The target is small ribosomal subunit protein eS24 from Nanoarchaeota.

Target sequence: MDIKILERRENKLLNREEVYAIADHRGEPTPKREDIKKKVAAMIGKSEDLIVVLKIISSYGLQRSKVILHVYNSKEDMMKVEPKYILKRNKIIQ

Starting nanobody, numbered sequentially along the chain: QVQLVETGGGLVQPGGSLRLSCTASGFDVDLVDFTWYRQAPGKQRELVAVIIAGSDRTNYTDSVRGRFTISRDNTKNMVYLQMNSLKPEDTAVYYCNVVFLISWGQGTQVTVSS

The predicted pose of the binder on its target:
Amino acid sequence: MDIKILERRENKLLNREEVYAIADHRGEPTPKREDIKKKVAAMIGKSEDLIVVLKIISSYGLQRSKVILHVYNSKEDMMKVEPKYILKRNKIIQ
Amino acid sequence: QVQLVETGGGLVQPGGSLRLSCTASGFDVDLVDFTWYRQAPGKQRELVAVIIAGSDRTNYTDSVRGRFTISRDNTKNMVYLQMNSLKPEDTAVYYCNVVFLISWGQGTQVTVSS
């Protein structure tokens, strides 16, 4: 799968970066959060542990997905802000 | 397909109140974080308030804390900014935005003038 980052915005009120990307997965199923997180981490030079995949929105018939991510500077900032169900979905907590 | 429209601005006296509305099309307002920004003439756009996806948690820039309240109505697919105790310094064009909407809307003008 190929990832293109379209937008990166700092949110100073939440002390995080908000990222919008497109995942092109022609000939493959919709990517898993873990695979997207790993690839984006490599692209932006951050630890996977500091990245949360908020939402994956698949385009029916186009084999493209819109991806919204949050990137933090620390686990502490992440734990203050992210709802628990998002942290669980991203395997950051149990 | 995705659109945000800001409404509710106007002219108000210092100490007055306004409620701004952000109407969303093409996505549900409870699934992503919403941020209100404002831009005064000749100044950079600044963050005002945020409401966090999947919760009612909020935060505000210091200059509006205690006076402004951001809220969400999932049934109307709208986000609001209640602005109380308005000051001349709050005069700006107000925008709502989400990260996947790369372009900005028209905004809504708020003018606080004696």

All structures and binding outcomes here were predicted by computation, and none was measured.

Trial 1 combined G54->Y in CDR2 with I102->D in CDR3. G54 had grazed target Y85, while I102 had rested against target E7 and Y20 and made a backbone hydrogen bond to R9. With these edits, the predicted association with the target deteriorated, and no reliable pose emerged. An aspartate near E7 may have brought repulsion in place of packing, though the tyrosine could also have been responsible.

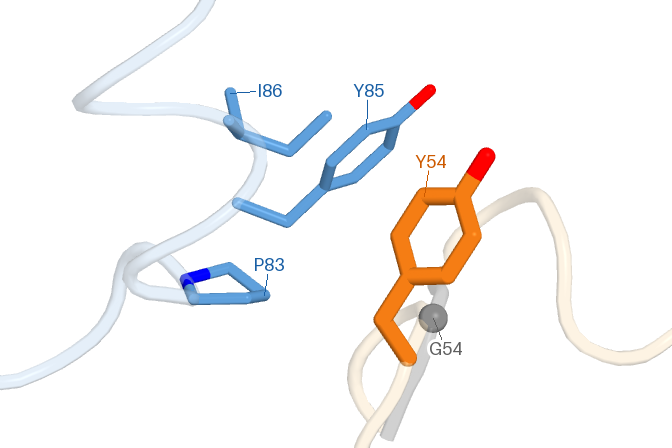
G54->Y near target P83, Y85 and I86, with the old side chain gray, the new one orange and target residues blue, as in all close-ups. The close-ups each come from a single predicted structure, whose polar contacts are dashed; only those that persist from model to model count as bonds in the text.

Trial 2 made the edit N97->Y in CDR3, where the asparagine had hydrogen-bonded to target R9. With Y97 in place, the binder plausibly bound worse, according to a prediction that could not settle on a pose. The bulky ring probably could not reproduce the short polar link to R9.

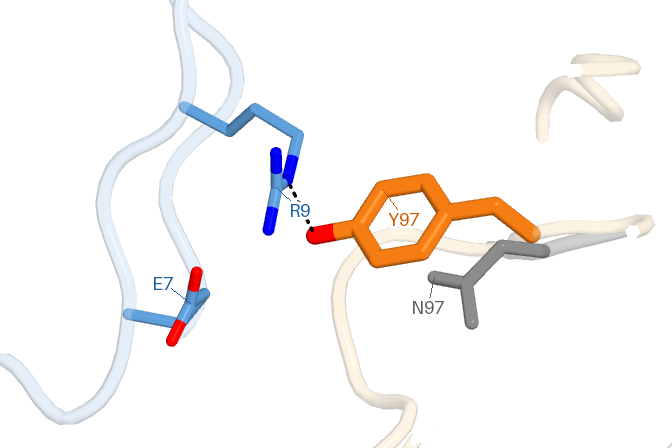
N97->Y with target E7 and R9.

Trial 3 paired L31->I in CDR1 with G54->P. L31 had only brushed target L54 and K55, and G54 target Y85. The target was predicted to be engaged less well than by the best design so far, and the binder's placement was uncertain. Such faint contacts did not explain the decline, although either proline or the branched isoleucine could have altered a loop's shape.

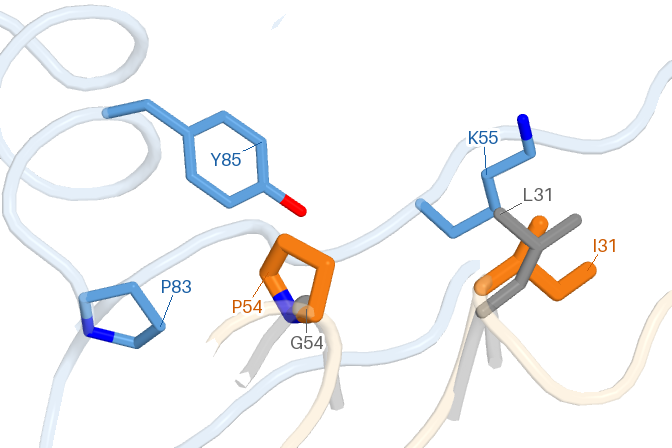
G54->P and L31->I with target K55, P83 and Y85.

Trial 4 tested R57->W in CDR2. The arginine had hydrogen-bonded to the backbone of target K80 and V81 and leaned on V81. When the edit was introduced, predicted binding held steady, and it was not kept. W57 lay against target L14 and V81, so nonpolar contact may have made up for the lost hydrogen bonds.

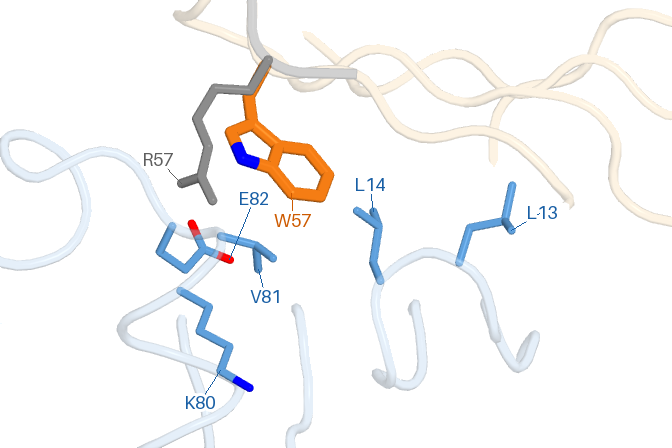
R57->W with target L13, L14, K80, V81 and E82.

Trial 5 made the edit D33->W in CDR1. The aspartate had formed a salt bridge with target R16 and a hydrogen bond to H70, while sitting near the like charge of E18. The modelled association seemed to hold, and D33 was retained. W33 spread across target L14, R16, L54, H70, E82 and P83. Binder V99 gained a backbone hydrogen bond to target Y20 and contact with H70, but binder I52 lost target P83 and binder R57 lost target V81. Broad packing apparently offset the losses.

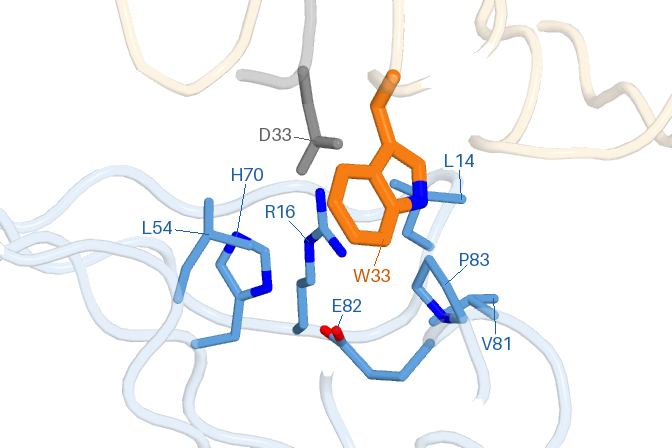
D33->W with target L14, R16, L54, H70, V81, E82 and P83.

Trial 6 tried D33->E, lengthening the acid that had paired with target R16 and H70. The binder was predicted to bind worse, and its position could not be established. Charge alone was evidently not enough. The longer acid may have fitted R16 poorly or approached target E18, without tryptophan's broad surface to compensate.

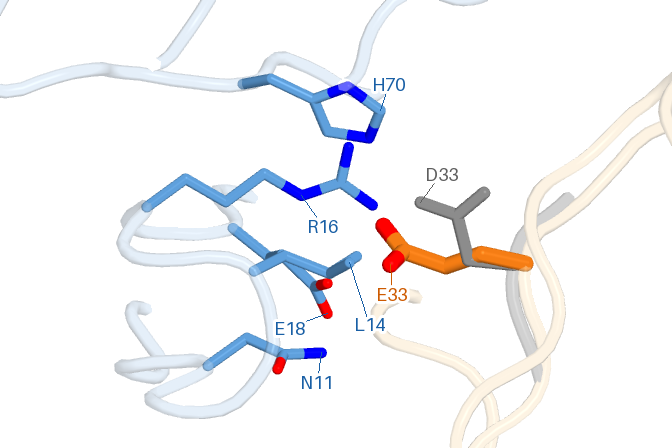
D33->E, laid onto the earlier design's pose, with target N11, L14, R16, E18 and H70.

Trial 7 replaced the same partner of target R16 and H70 through D33->P. Computed engagement fell below that of the best design so far, with no dependable pose. Proline offered neither aspartate's polar bonds nor tryptophan's reach, and it may also have strained the backbone.

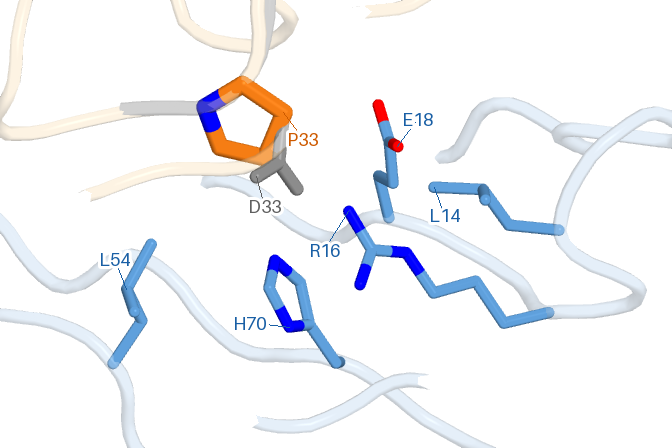
D33->P, laid onto the earlier design's pose, with target L14, R16, E18, L54 and H70.

Trial 8 combined G54->M with V99->F in CDR3. G54 had been at the fringe of target Y85, and V99 had rested on target E18. When both were introduced, predicted binding declined and the arrangement of the complex was unresolved. Phenylalanine may have crowded the target's strands, but its effect could not be separated from methionine's.

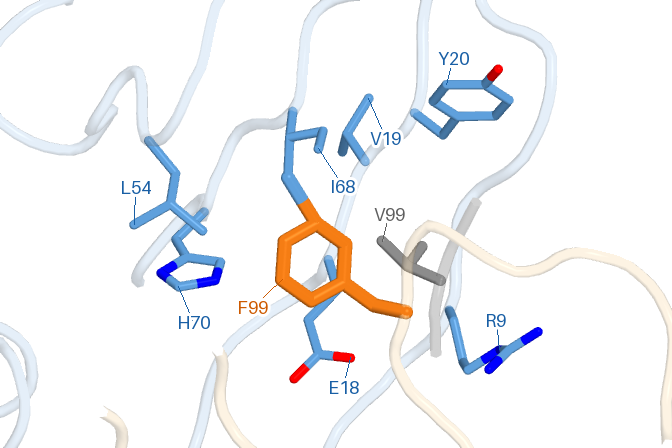
V99->F with target R9, E18, V19, Y20, L54, I68 and H70.

Trial 9 joined T35->V in CDR1 with R57->Q. T35 had lightly touched target N11, and R57 had bonded to the backbone of target K80 and V81. The predicted association seemed unchanged, and neither edit was kept. V35 still skimmed N11, Q57 retained only the bond to K80, and framework L47 lost contact with target K12. As with tryptophan, position 57 appeared able to do without a positive charge.

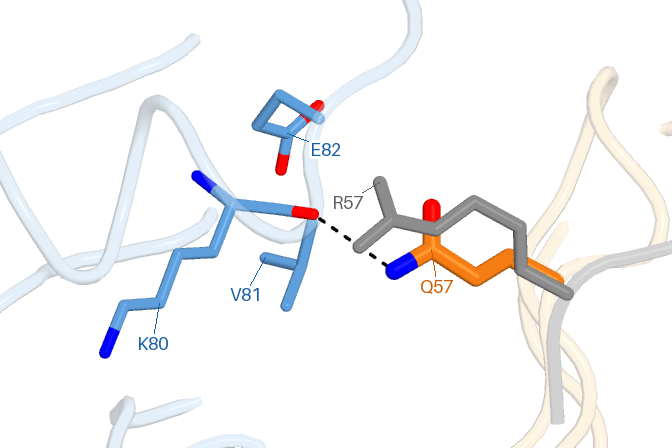
R57->Q with target K80, V81 and E82.

Trial 10 made G54->N and V99->D, at positions that had grazed target Y85 and rested on target E18, respectively. The binder plausibly bound about the same in the model, so the pair was set aside. N54 brushed target P83, while D99 formed a salt bridge with target R16, hydrogen-bonded to H70 and lay against L54 and H70. Binder D33 lost its H70 bond but was no longer close to E18, and binder I52 lost P83. The new polar contacts may have been largely a trade for old ones.

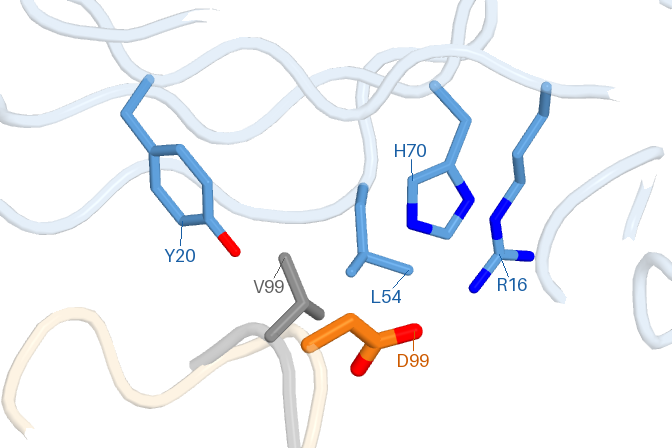
V99->D, with the old binder laid onto the new pose, near target R16, Y20, L54 and H70.

Trial 11 paired R57->K with V99->F. R57 had reached the backbone of target K80 and V81, and V99 had contacted target E18. The target was predicted to be engaged less well than by the best design so far, and no trustworthy pose was found. Position 57 had tolerated other residues, and F99 had now appeared in two declining variants, so suspicion fell on the phenylalanine, although it was never tested alone.

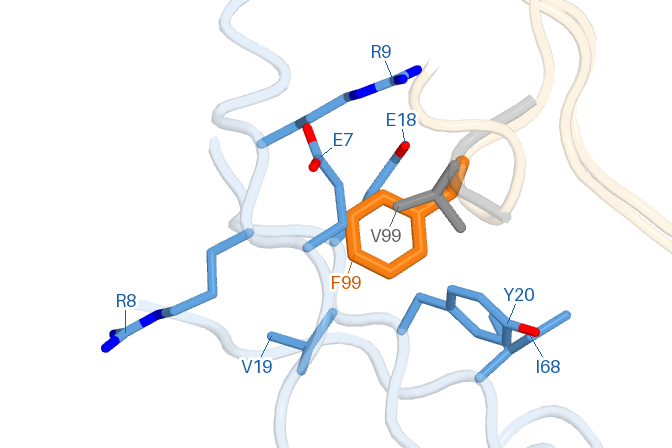
V99->F, laid onto the earlier design's pose, with target E7, R8, R9, E18, V19, Y20 and I68.

Trial 12 tested V50->D in CDR2, where the valine had nestled against L13 and L14 in a target loop. When it was introduced, predicted binding declined sharply, leaving no credible pose. Burying a carboxylate against leucines would cost it its surrounding water and offer no polar partner in return, which probably explained the drop.

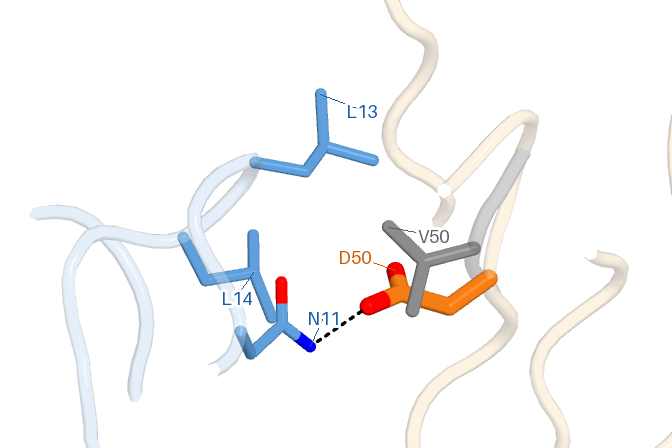
V50->D with target N11, L13 and L14.

Trial 13 combined V32->A in CDR1 with V99->D. V32 had made marginal contact with target L54 and I68, and V99 had lain on target E18. The predicted association improved greatly, and this became the best design so far.

A32 had no persistent target contact. D99 formed a salt bridge with target R16, made a backbone hydrogen bond to Y20 and rested on H70. Binder T35 gained a hydrogen bond to target N11, binder R57 gained packing against K80, and F100 reached target K55. As in trial 10, binder D33 lost its H70 bond and its closeness to E18, and I52 lost P83. Because D99 had given no net gain alongside N54, it could not take the credit alone. The smaller A32 may have let CDR3 settle better, or N54 may have masked a benefit earlier.

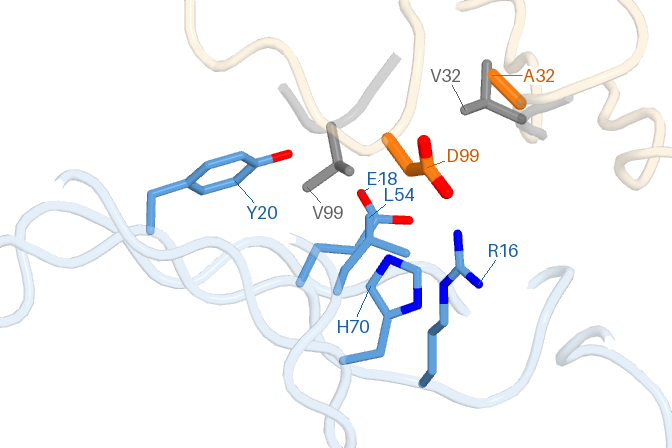
V99->D and V32->A, with the old binder laid onto the new pose, near target R16, E18, Y20, L54 and H70.

Trial 14, built on the design carrying A32 and D99, made I52->L in CDR2. The isoleucine had contacted target L14 and V81. The binder was expected to bind about as well, and I52 stayed. L52 touched the same residues, although binder R57 no longer leaned on target K80. This nonpolar patch seemed indifferent to the branching of the side chain.

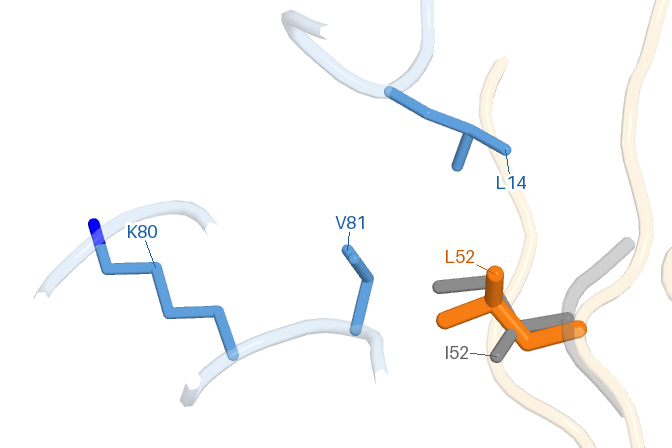
I52->L with target L14, K80 and V81.

Trial 15 tested T35->M, replacing a threonine that had hydrogen-bonded to target N11. With M35 in place, the target was predicted to be engaged better than by the best design so far, and the edit was carried forward. M35 only skimmed target N11 and E18. Binder D99 gained a hydrogen bond to target H70, while binder L47 and R57 lost their packing against target K12 and K80, respectively. The methionine's own contacts did not explain the gain, which may have come from a shift in how D99 was seated.

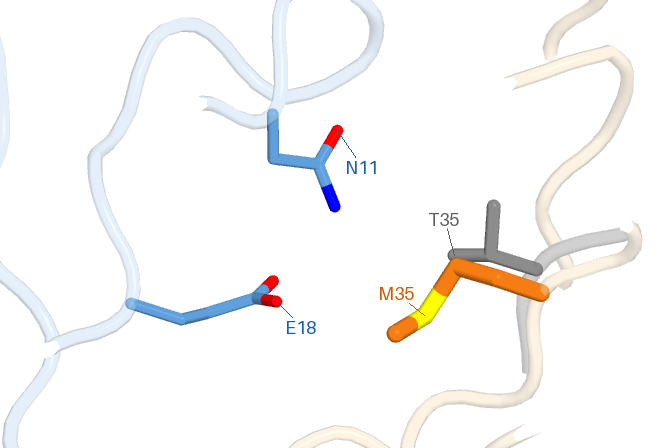
T35->M with target N11 and E18.

Trial 16 combined D99->Y and F100->V in CDR3. D99 had bonded to target R16, H70 and the Y20 backbone and rested against L54 and H70, while F100 had covered target K55 and I68. When both edits were introduced, predicted binding declined steeply. Y99 lay on target L54, K55 and I68, and V100 moved over to E7, R9, E18 and Y20. Binder L101 lost its backbone bond to target R9, and I102 lost target L6 and E7. The loop appeared to have slipped out of register as well as losing its salt bridge, though neither edit could be blamed alone.

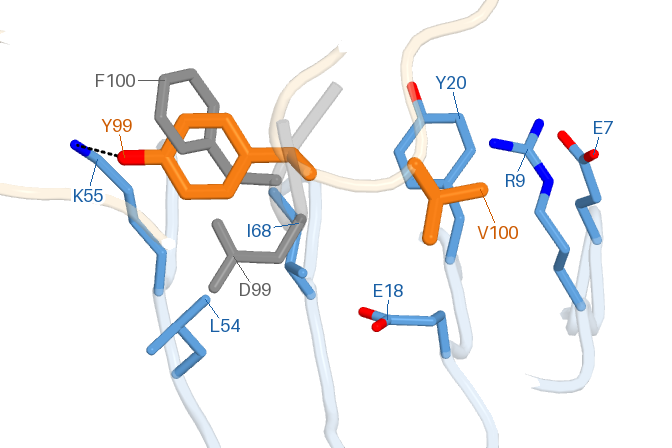
D99->Y and F100->V with target E7, R9, E18, Y20, L54, K55 and I68.

Trial 17 made L101->R in CDR3, where the leucine had hydrogen-bonded to target R9 through the backbone. The modelled association seemed to hold, and the edit was not kept. R101 made the same bond, which suggested that the side chain mattered little there.

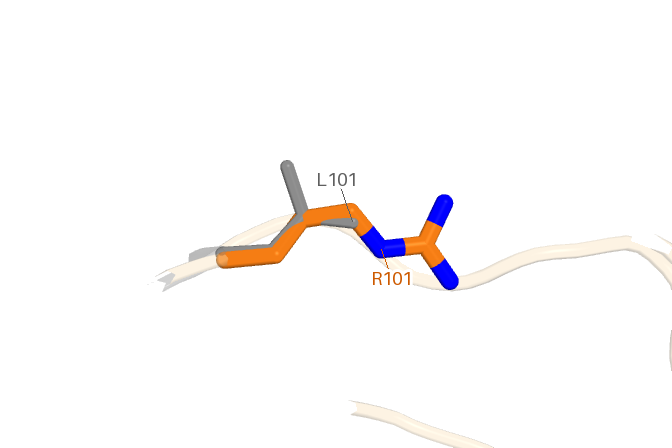
L101->R, with no target residue close enough to be drawn.

The best design overall came from trial 15 and carried V32->A, T35->M and V99->D. It was predicted to bind far better than the start, with a confidently modelled interface.

Final sequence: QVQLVETGGGLVQPGGSLRLSCTASGFDVDLADFMWYRQAPGKQRELVAVIIAGSDRTNYTDSVRGRFTISRDNTKNMVYLQMNSLKPEDTAVYYCNVDFLISWGQGTQVTVSS

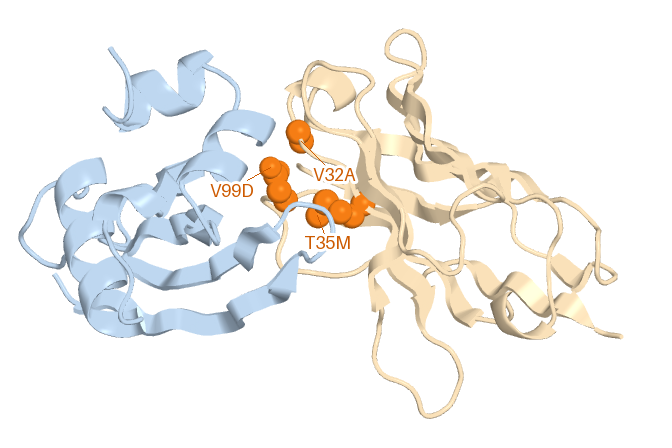
The whole final complex, with the target pale blue, the binder pale orange and side chains that differ from the start as orange spheres.

The predictions favored a binder whose CDR3 lay along the target's strands. Binder L101 and I102 made backbone bonds to target R9, and framework W104 rested against it. Nonpolar I102 covered target L6, E7 and Y20, and aromatic F100 covered K55 and I68. Short acids at binder positions 33 and 99 suited target R16, with D99 also bonding to H70 and Y20, although tryptophan was an even trade at 33. D99 paid off in combination with a small alanine at 32, and methionine at 35 added a further predicted gain.

The target's L13 and L14 loop favored nonpolar partners at binder positions 47, 50 and 52, with binder N59 bonding to the L13 backbone. Binder positions 57 and 101 accepted quite different side chains, and 52 accepted leucine. The predictions argued most clearly against an acid at 50, and also against glutamate or proline at 33 and tyrosine at 97. Aromatics at 99, aspartate at 102, and tyrosine, proline or methionine at 54 appeared only in paired edits that fared worse, so the case against them was less certain.